# Nanobody design against thioredoxin

The target is a thioredoxin from the PVC group: MPGRIQEAGANEFDSIVASGVVLVDFWAQWCGPCLMQIPILEKVAQKWGDRVKFVKVNVDQNTSIAARHGIRSIPILLLYKDGRVVRQLVGVQSETALDSVLEAVTAAGS

The starting nanobody, numbered sequentially rather than by an antibody scheme: QVQLVESGGGLVQAGGSLRLSCAASGFTVREAYSYWYRQAPGKEREWVAAISAYTGRTRYADSVKGRFTISRDNAKNTVYLQMNSLKPEDTAVYYCNVARLATPYLMEFYWGQGTQVTVSA

A model of the two together, with the target as the first chain:
């Protein structure tokens, strides 16, 4: 269903981010701020799900992905466009901040 | 500036005991959530034990309950994992992980380099 946040692991991460606009949430269960971010992302995913893939990566279970991206604090959101990171957002992001970034990235690619 | 140094690993026969240490610098362990993880050859890293910031509440994976004890010595700024009744399946590299709030909206986390535990039959 559009608007769902997909869990991604090492086997599928590279193929998922290779094309289109993908927002990746790096998180862990012990991370209170990450848990605050989740309902905000679910709401944004309902709005943008037809145009943007929403993915989350658990840093405890995907240490190689986290290390490859230099992730040393969470939540961090990486915005991919066609396999390239075009934005990095550090810490909990509001719905308004996410809407603005997604508008900018999707509009530039039209 | 933050450093975590694990020690205390080694080779031990099944049924034996080891105590792992995670000495921290650059932050105060009382104020951080501290964890032990382990990674056996060919497997993903798995959580073993946790001790919460301040209260010191402990939690354990089912596979180690009753055998392992996590603890904290705030004066030495060190987290420990006492491992008793060791089994060959406990063989792994053991990692210390700590996490603290950098702001109300962001947590920083750090990993040690790991210490090898090998349990022989």
């Amino acid at each position: 269903m559009p608007g769902r946040i997909q869990e991604a692991g090492a086997n599928e991460f590279d193929s998922i981010v290779a094309s289109g606009v993908v927002l990746v949430d790096f998180w862990a269960q012990w991370c209170g701020p990450c848990l605050m971010q989740i309902p905000i992302l679910e709401k944004v995913a309902q709005k943008w799900g037809d145009r943007v893939k929403f993915v989350k990566v658990n840093v405890d279970q995907n240490t190689s992905i986290a290390a490859r991206h230099g992730i040393r604090s969470i939540p961090i959101l990486l915005l991919y466009k066609d396999g390239r990171v075009v934005r990095q957002l550090v810490g909990v992001q509001s719905e308004t901040a996410l809407d603005s970034v997604l508008e900018a990235v999707t509009a530039a690619g039209s | 500036q933050v450093q975590l140094v694990e020690s205390g690993g080694g080779l031990v026969q099944a049924g034996g005991s080891l105590r792992l240490s995670c000495a921290a610098s650059g932050f105060t362990v009382r104020e951080a959530y501290s964890y032990w993880y382990r990674q056996a050859p060919g497997k993903e890293r798995e959580w073993v034990a946790a001790i919460s910031a301040y209260t010191g509440r402990t939690r354990y994976a089912d596979s180690v309950k009753g055998r392992f004890t996590i603890s904290r010595d705030n004066a030495k700024n060190t987290v420990y994992l006492q491992m008793n009744s060791l089994k060959p399946e406990d063989t792994a590299v053991y990692y210390c992980n700590v996490a603290r709030l950098a702001t109300p909206y962001l947590m920083e986390f750090y990993w040690g380099q790991g210490t090898q535990v090998t349990v022989s039959a």

All structures and binding changes here are computed predictions, not measurements.

Candidate 1. Y105M edits a tyrosine in the binder's CDR3 that lies against target M36 and V92 and forms a backbone hydrogen bond with V92. Predicted affinity is about level with the starting design, which remains the template for further edits. Methionine keeps the same contacts, so the aromatic ring appears dispensable.

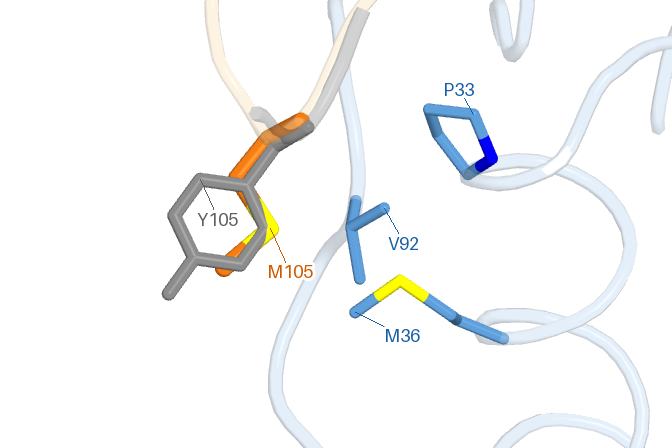
Y105M beside target P33, M36 and V92, with the old side chain in gray, the new one in orange and target residues in blue. Each close-up shows one of several predicted models, with close polar atoms joined by dashes; a bond that most other predictions lack is treated as absent in the text.

Candidate 2. Y105M+F109Y repeats that edit and adds a hydroxyl to CDR3's F109, which touches target W30, V59 and I71 through I74 and bonds backbone to backbone with R72. Computed binding goes down, and the template stays. Y109 holds the backbone bond but loses target V59 and I71. Since Y105M alone is neutral, the hydroxyl is the likely cause, perhaps because it fits poorly among those nonpolar side chains.

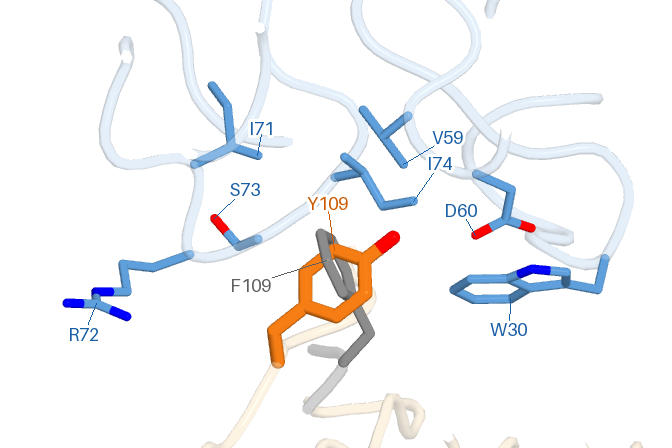
F109Y with target W30, V59, D60 and I71 through I74.

Candidate 3. F109R puts a positive charge in place of the ring that contacts target W30, V59 and I71 through I74. Predicted affinity hardly moves, and the edit is not kept. R109 retains the backbone bond to target R72 and forms a salt bridge with target D60, while binder Y33 meets target W30. These gains plausibly offset the lost packing.

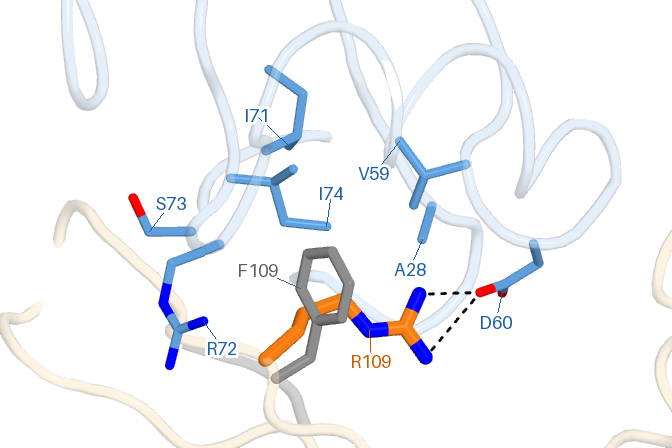
F109R among target A28, V59, D60 and I71 through I74.

Candidate 4. L101V+M107E edits two CDR3 residues. L101 rests on target P33, while M107 touches target W30, C31 and P33 and shares a backbone hydrogen bond with I74. The pair is expected to hurt badly and is dropped. No reliable complex is predicted. Burying a carboxylate against this nonpolar patch would be costly, though the shorter valine could also contribute.

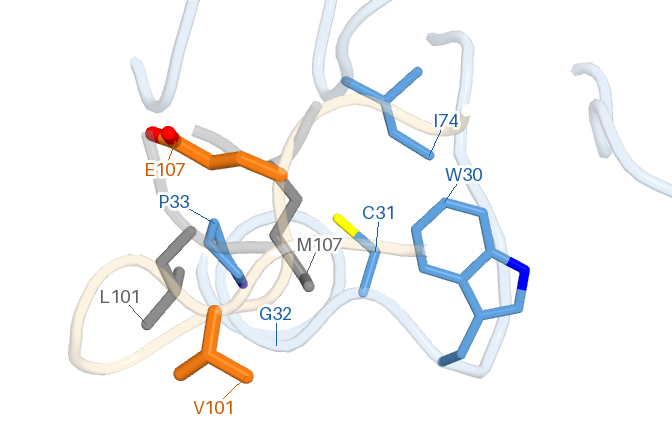
M107E and L101V laid onto the template's pose, near target W30 through P33 and I74.

Candidate 5. F109T swaps the ring lying between target W30, V59 and I71 through I74 for a small polar side chain. Predicted affinity falls sharply, so the template is unchanged. The binder's placement becomes uncertain. Threonine probably offers too little nonpolar surface to replace the ring and too little reach to find target D60, as arginine does.

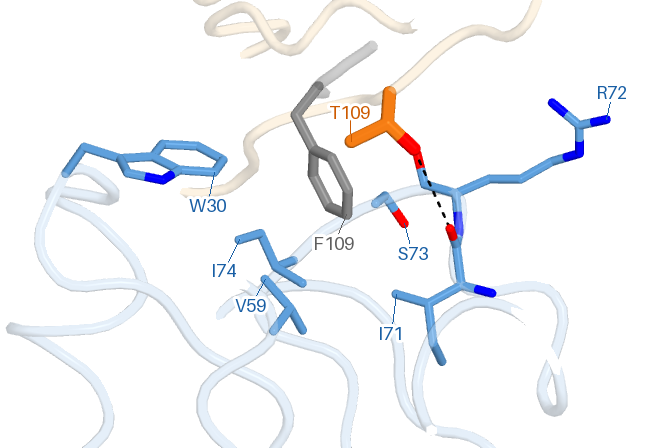
F109T with target W30, V59 and I71 through I74.

Candidate 6. S52R+A99R introduces arginines at S52 in CDR2, which has no consistent contact with the target, and A99 in CDR3, which touches target W30. This candidate outperforms the template in silico and replaces it. R99 lies against W30, R52 finds no regular partner, and binder E108 gains target S73. Binder Y35 loses W30 and Y37 loses target D60. A long cationic side chain may suit the tryptophan ring, but the pair does not show which arginine is responsible.

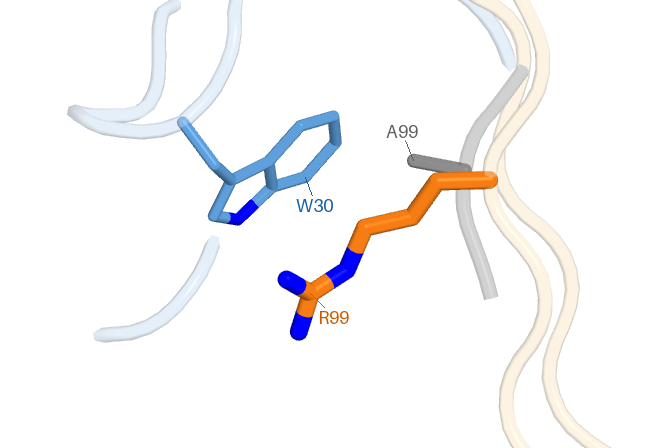
A99R next to target W30.

Candidate 7. R99Y+F109K replaces the arginine against target W30 and the phenylalanine spanning target W30, V59 and I71 through I74. Computed binding goes down steeply, and neither edit is kept. Y99 touches target W30 and I74. K109 hydrogen-bonds to the backbone of target I71 and keeps R72, but loses the ring's other packing. Binder Y33 gains W30, while L106 loses target I74 and G91, and E108 loses S73. CDR3 may be less well seated, through either edit or both.

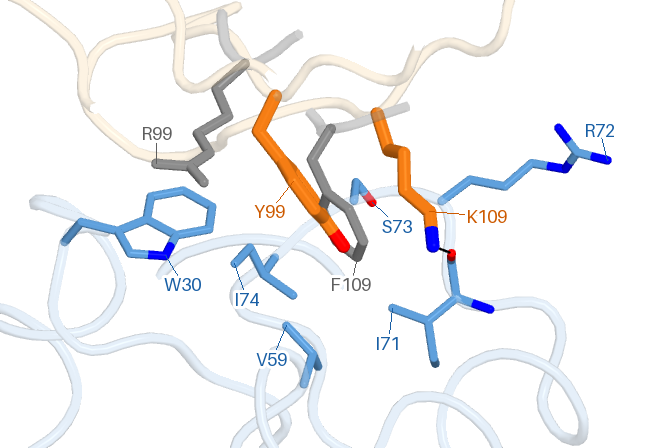
F109K and R99Y with target W30, V59 and I71 through I74.

Candidate 8. Y110P alters a CDR3 tyrosine that only grazes target R72. Predicted affinity drops far below that of the template, which stays. The prediction settles on no dependable binding mode. With so little direct contact to lose, the likely cause is proline's restricted backbone, right beside the hydrogen bond from binder F109 to R72.

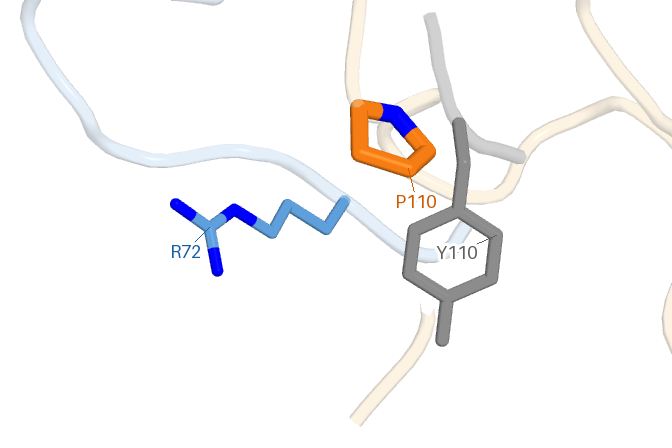
Y110P laid onto the template's pose, beside target R72.

Candidate 9. Y54G+R99A removes a CDR2 ring with no regular target partner and returns the arginine on target W30 to alanine. The candidate underperforms in silico and is set aside. A99 still touches W30 and binder Y37 regains its hydrogen bond to target D60, but F109 loses target V59. The result fits a useful role for R99, although glycine could also be loosening CDR2.

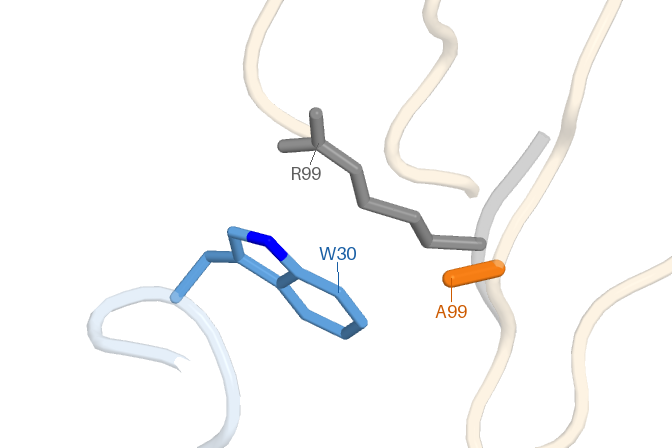
R99A beside target W30.

Candidate 10. R99G, on its own, deletes the side chain resting against target W30. It is expected to hurt a great deal, and R99 stays. G99 makes no lasting contact, and it is not enough that binder Y35 returns to W30 and Y37 to target D60. Lost cover for the tryptophan and a more flexible base for CDR3 could both matter.

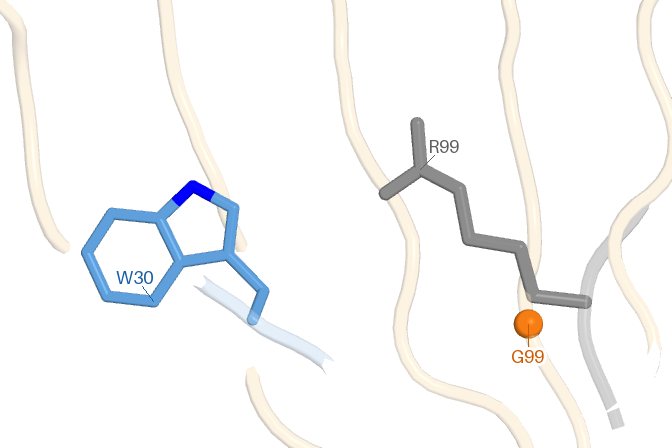
R99G next to target W30.

Candidate 11. R99V tries a short, branched side chain in place of the same arginine on target W30. Computed binding goes down sharply, leaving the template as it is. No trustworthy arrangement of the chains emerges. Alanine supports a defined interface here, so shortness alone is an unlikely explanation; valine's branching near the backbone may fit poorly.

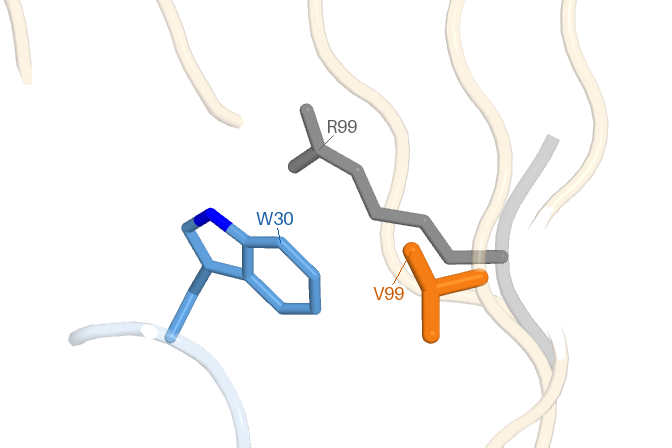
R99V with target W30.

Candidate 12. P104D+L106W edits CDR3 at P104, which brushes target P33 and M36, and L106, which contacts target S73, I74, V90 and G91. Predicted affinity falls, and the pair is discarded. D104 only skims P33, and W106 keeps the leucine's partners except I74. Binder Y105 loses target M36, while E108 and F109 lose S73. The bulky ring or the loss of proline's rigidity may shift the loop.

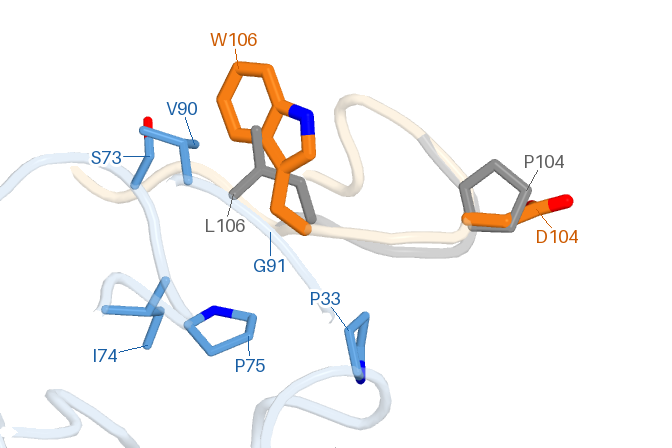
L106W and P104D near target P33, S73 through P75, V90 and G91.

Candidate 13. Y110L puts leucine in place of the tyrosine that lightly touches target R72. The edit is expected to make little difference and is not adopted. L110 has no consistent partner, and binder E108 loses target S73. The ring seems unnecessary, which supports a backbone explanation for the proline result in candidate 8.

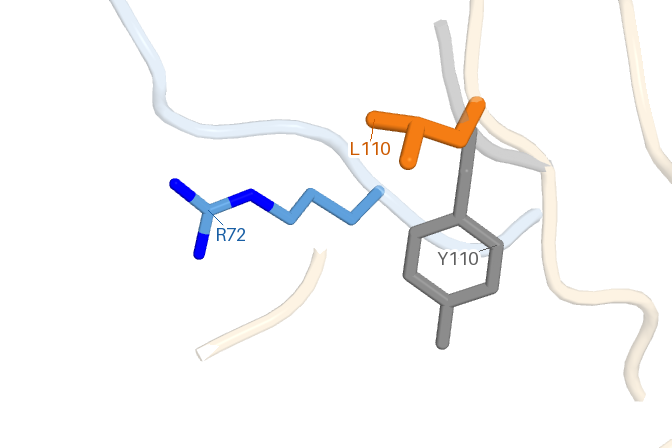
Y110L beside target R72.

Candidate 14. Y33I changes a CDR1 tyrosine that has no persistent target contact in the template. Predicted affinity rises, and this becomes the template. I33 sits against target W30, and binder Y35 and Y37 both hydrogen-bond to target D60. Binder R99 and M107 give up W30, and L106 gives up target I74. The compact nonpolar side chain probably lets W30 settle closer to CDR1 and CDR2, bringing the tyrosines within reach of D60.

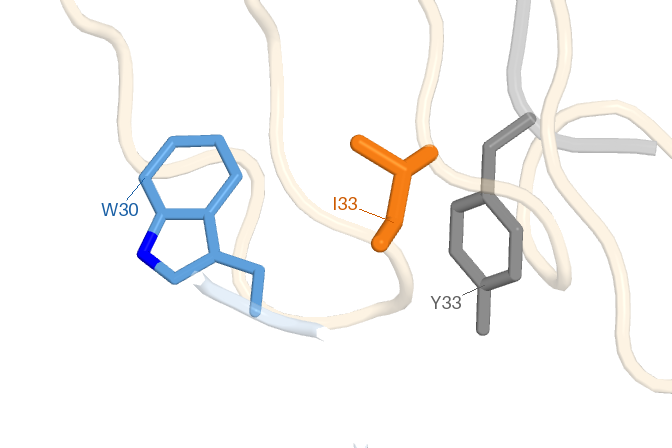
Y33I next to target W30.

Candidate 15. R52S+Y54G shrinks two CDR2 residues: R52, which now lies against target W30, and Y54, which still has no regular partner. The candidate underperforms by a wide margin in silico and is dropped. Neither new residue holds a contact. In the binder's framework, E44 loses target S64 and W47 loses target D60. Removing R52 from the tryptophan may let the binder shift, but a contribution from Y54G cannot be excluded.

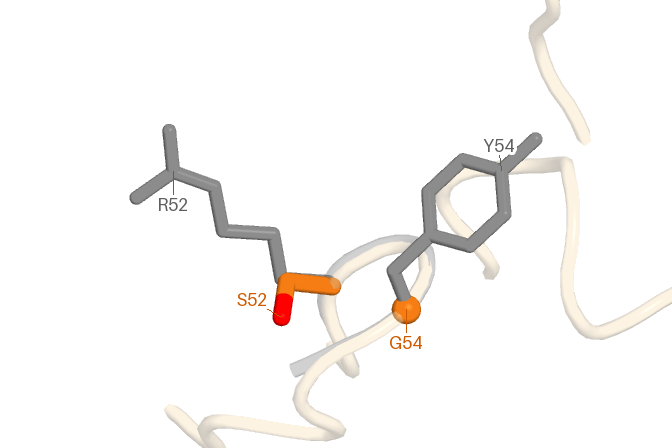
R52S and Y54G, with the old binder laid onto the new pose and no target residue close enough to draw.

Candidate 16. R59E+F109W reverses the charge of CDR2's R59, which hydrogen-bonds to target Q29 and touches W30, and enlarges F109, now against target V59, R72 and I74. Computed binding goes down heavily, so the template stands. E59 disengages, while W109 reaches target W30 and I71 through I74. Binder R99 and M107 regain W30 and L106 regains I74, but Y35 and Y37 lose target D60. The lost polar contacts seem to outweigh the added packing, and either edit could be responsible.

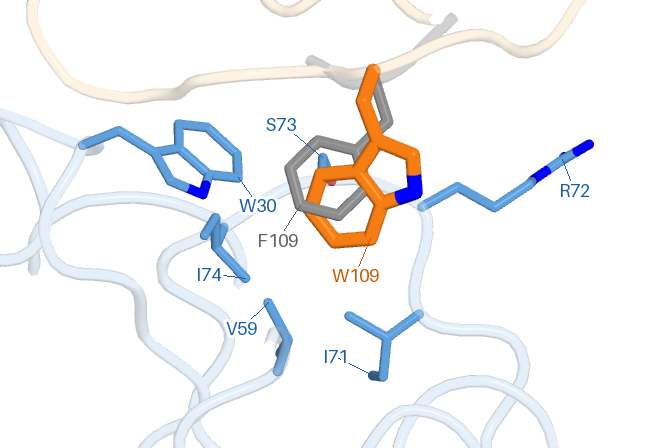
F109W with target W30, V59 and I71 through I74.

Candidate 17. T55S+F109I trims a CDR2 threonine with no consistent target contact and replaces the ring touching target V59, R72 and I74. Computed binding goes up, and both edits enter the template. S55 finds no lasting partner. I109 loses V59 but keeps the backbone bond to R72 and lies along target R72, S73 and I74, while binder M107 adds side-chain packing with I74. Isoleucine, larger and less polar than threonine, may seat CDR3 more snugly, though neither edit is tested alone.

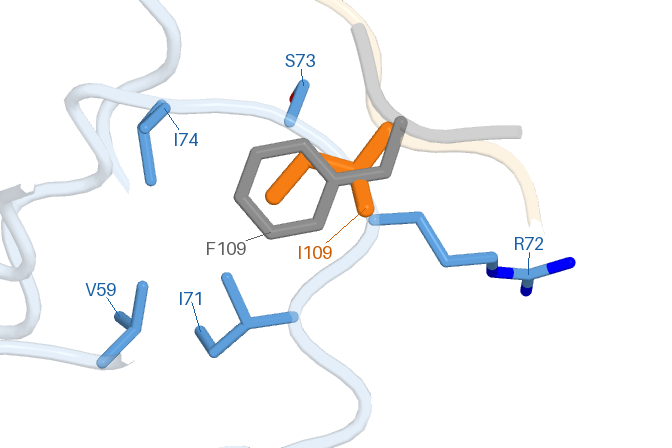
F109I near target V59 and I71 through I74.

Candidate 18. Y105K places a charge at the CDR3 position that touches target M36 and V92 and bonds to the backbone of V92. Predicted affinity holds about steady, and the template is retained. K105 keeps both interactions with V92 but loses M36, and binder R59 loses its hydrogen bond to target Q29. As with methionine, the backbone bond appears to matter more than the side chain.

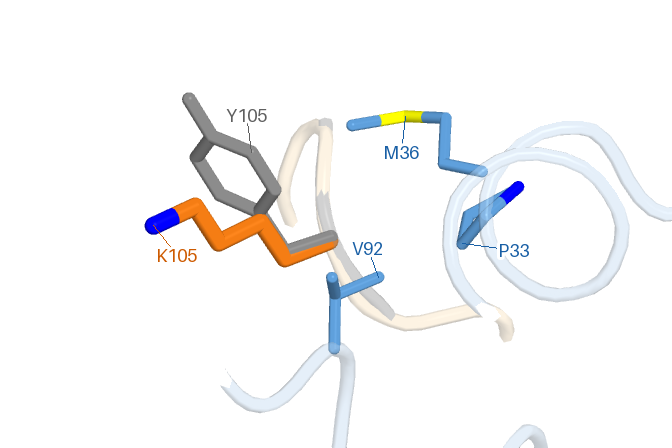
Y105K beside target P33, M36 and V92.

The best design overall is candidate 17, which carries Y33I+S52R+T55S+A99R+F109I and has a confidently modelled interface and much higher predicted affinity than the start: QVQLVESGGGLVQAGGSLRLSCAASGFTVREAISYWYRQAPGKEREWVAAIRAYSGRTRYADSVKGRFTISRDNAKNTVYLQMNSLKPEDTAVYYCNVRRLATPYLMEIYWGQGTQVTVSA

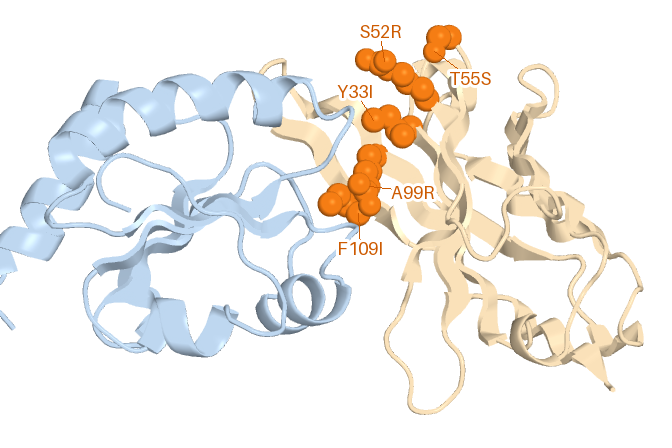
The final complex, with the target in pale blue, the binder in pale orange and side chains that differ from the start as orange spheres.

The predictions favor a binder that surrounds target W30 and offers polar partners to target D60. In the best design, binder I33, A50, R52, R57 and R59 enclose the tryptophan, combining compact nonpolar side chains with long arginines. Binder Y35 and Y37 hydrogen-bond to D60, W47 lies against it, and R99 forms a salt bridge with it. R59 also bonds to target Q29, and framework residues E44 and R45 add hydrogen bonds to S64 and T63 in a target helix.

CDR3 is anchored by backbone hydrogen bonds from binder positions 105, 107 and 109 to target V92, I74 and R72. The modelled interface favors nonpolar side chains around these: L101 on target P33, L106 by target S73, V90 and G91, and M107 against target C31 and I74. Position 109 does well with isoleucine or phenylalanine, and tolerates an arginine that reaches D60 in the starting design. Position 105 accepts methionine or lysine, and 110 accepts leucine.

The clearest edits to avoid, by these predictions, are glycine or valine at binder position 99, threonine at 109 and proline at 110, with tyrosine at 109 probably unfavorable too. Acidic residues at 59, 104 or 107, tryptophan at 106 or 109, lysine at 109 and glycine at 54 appear only in combinations that lower computed binding, so their individual effects remain uncertain.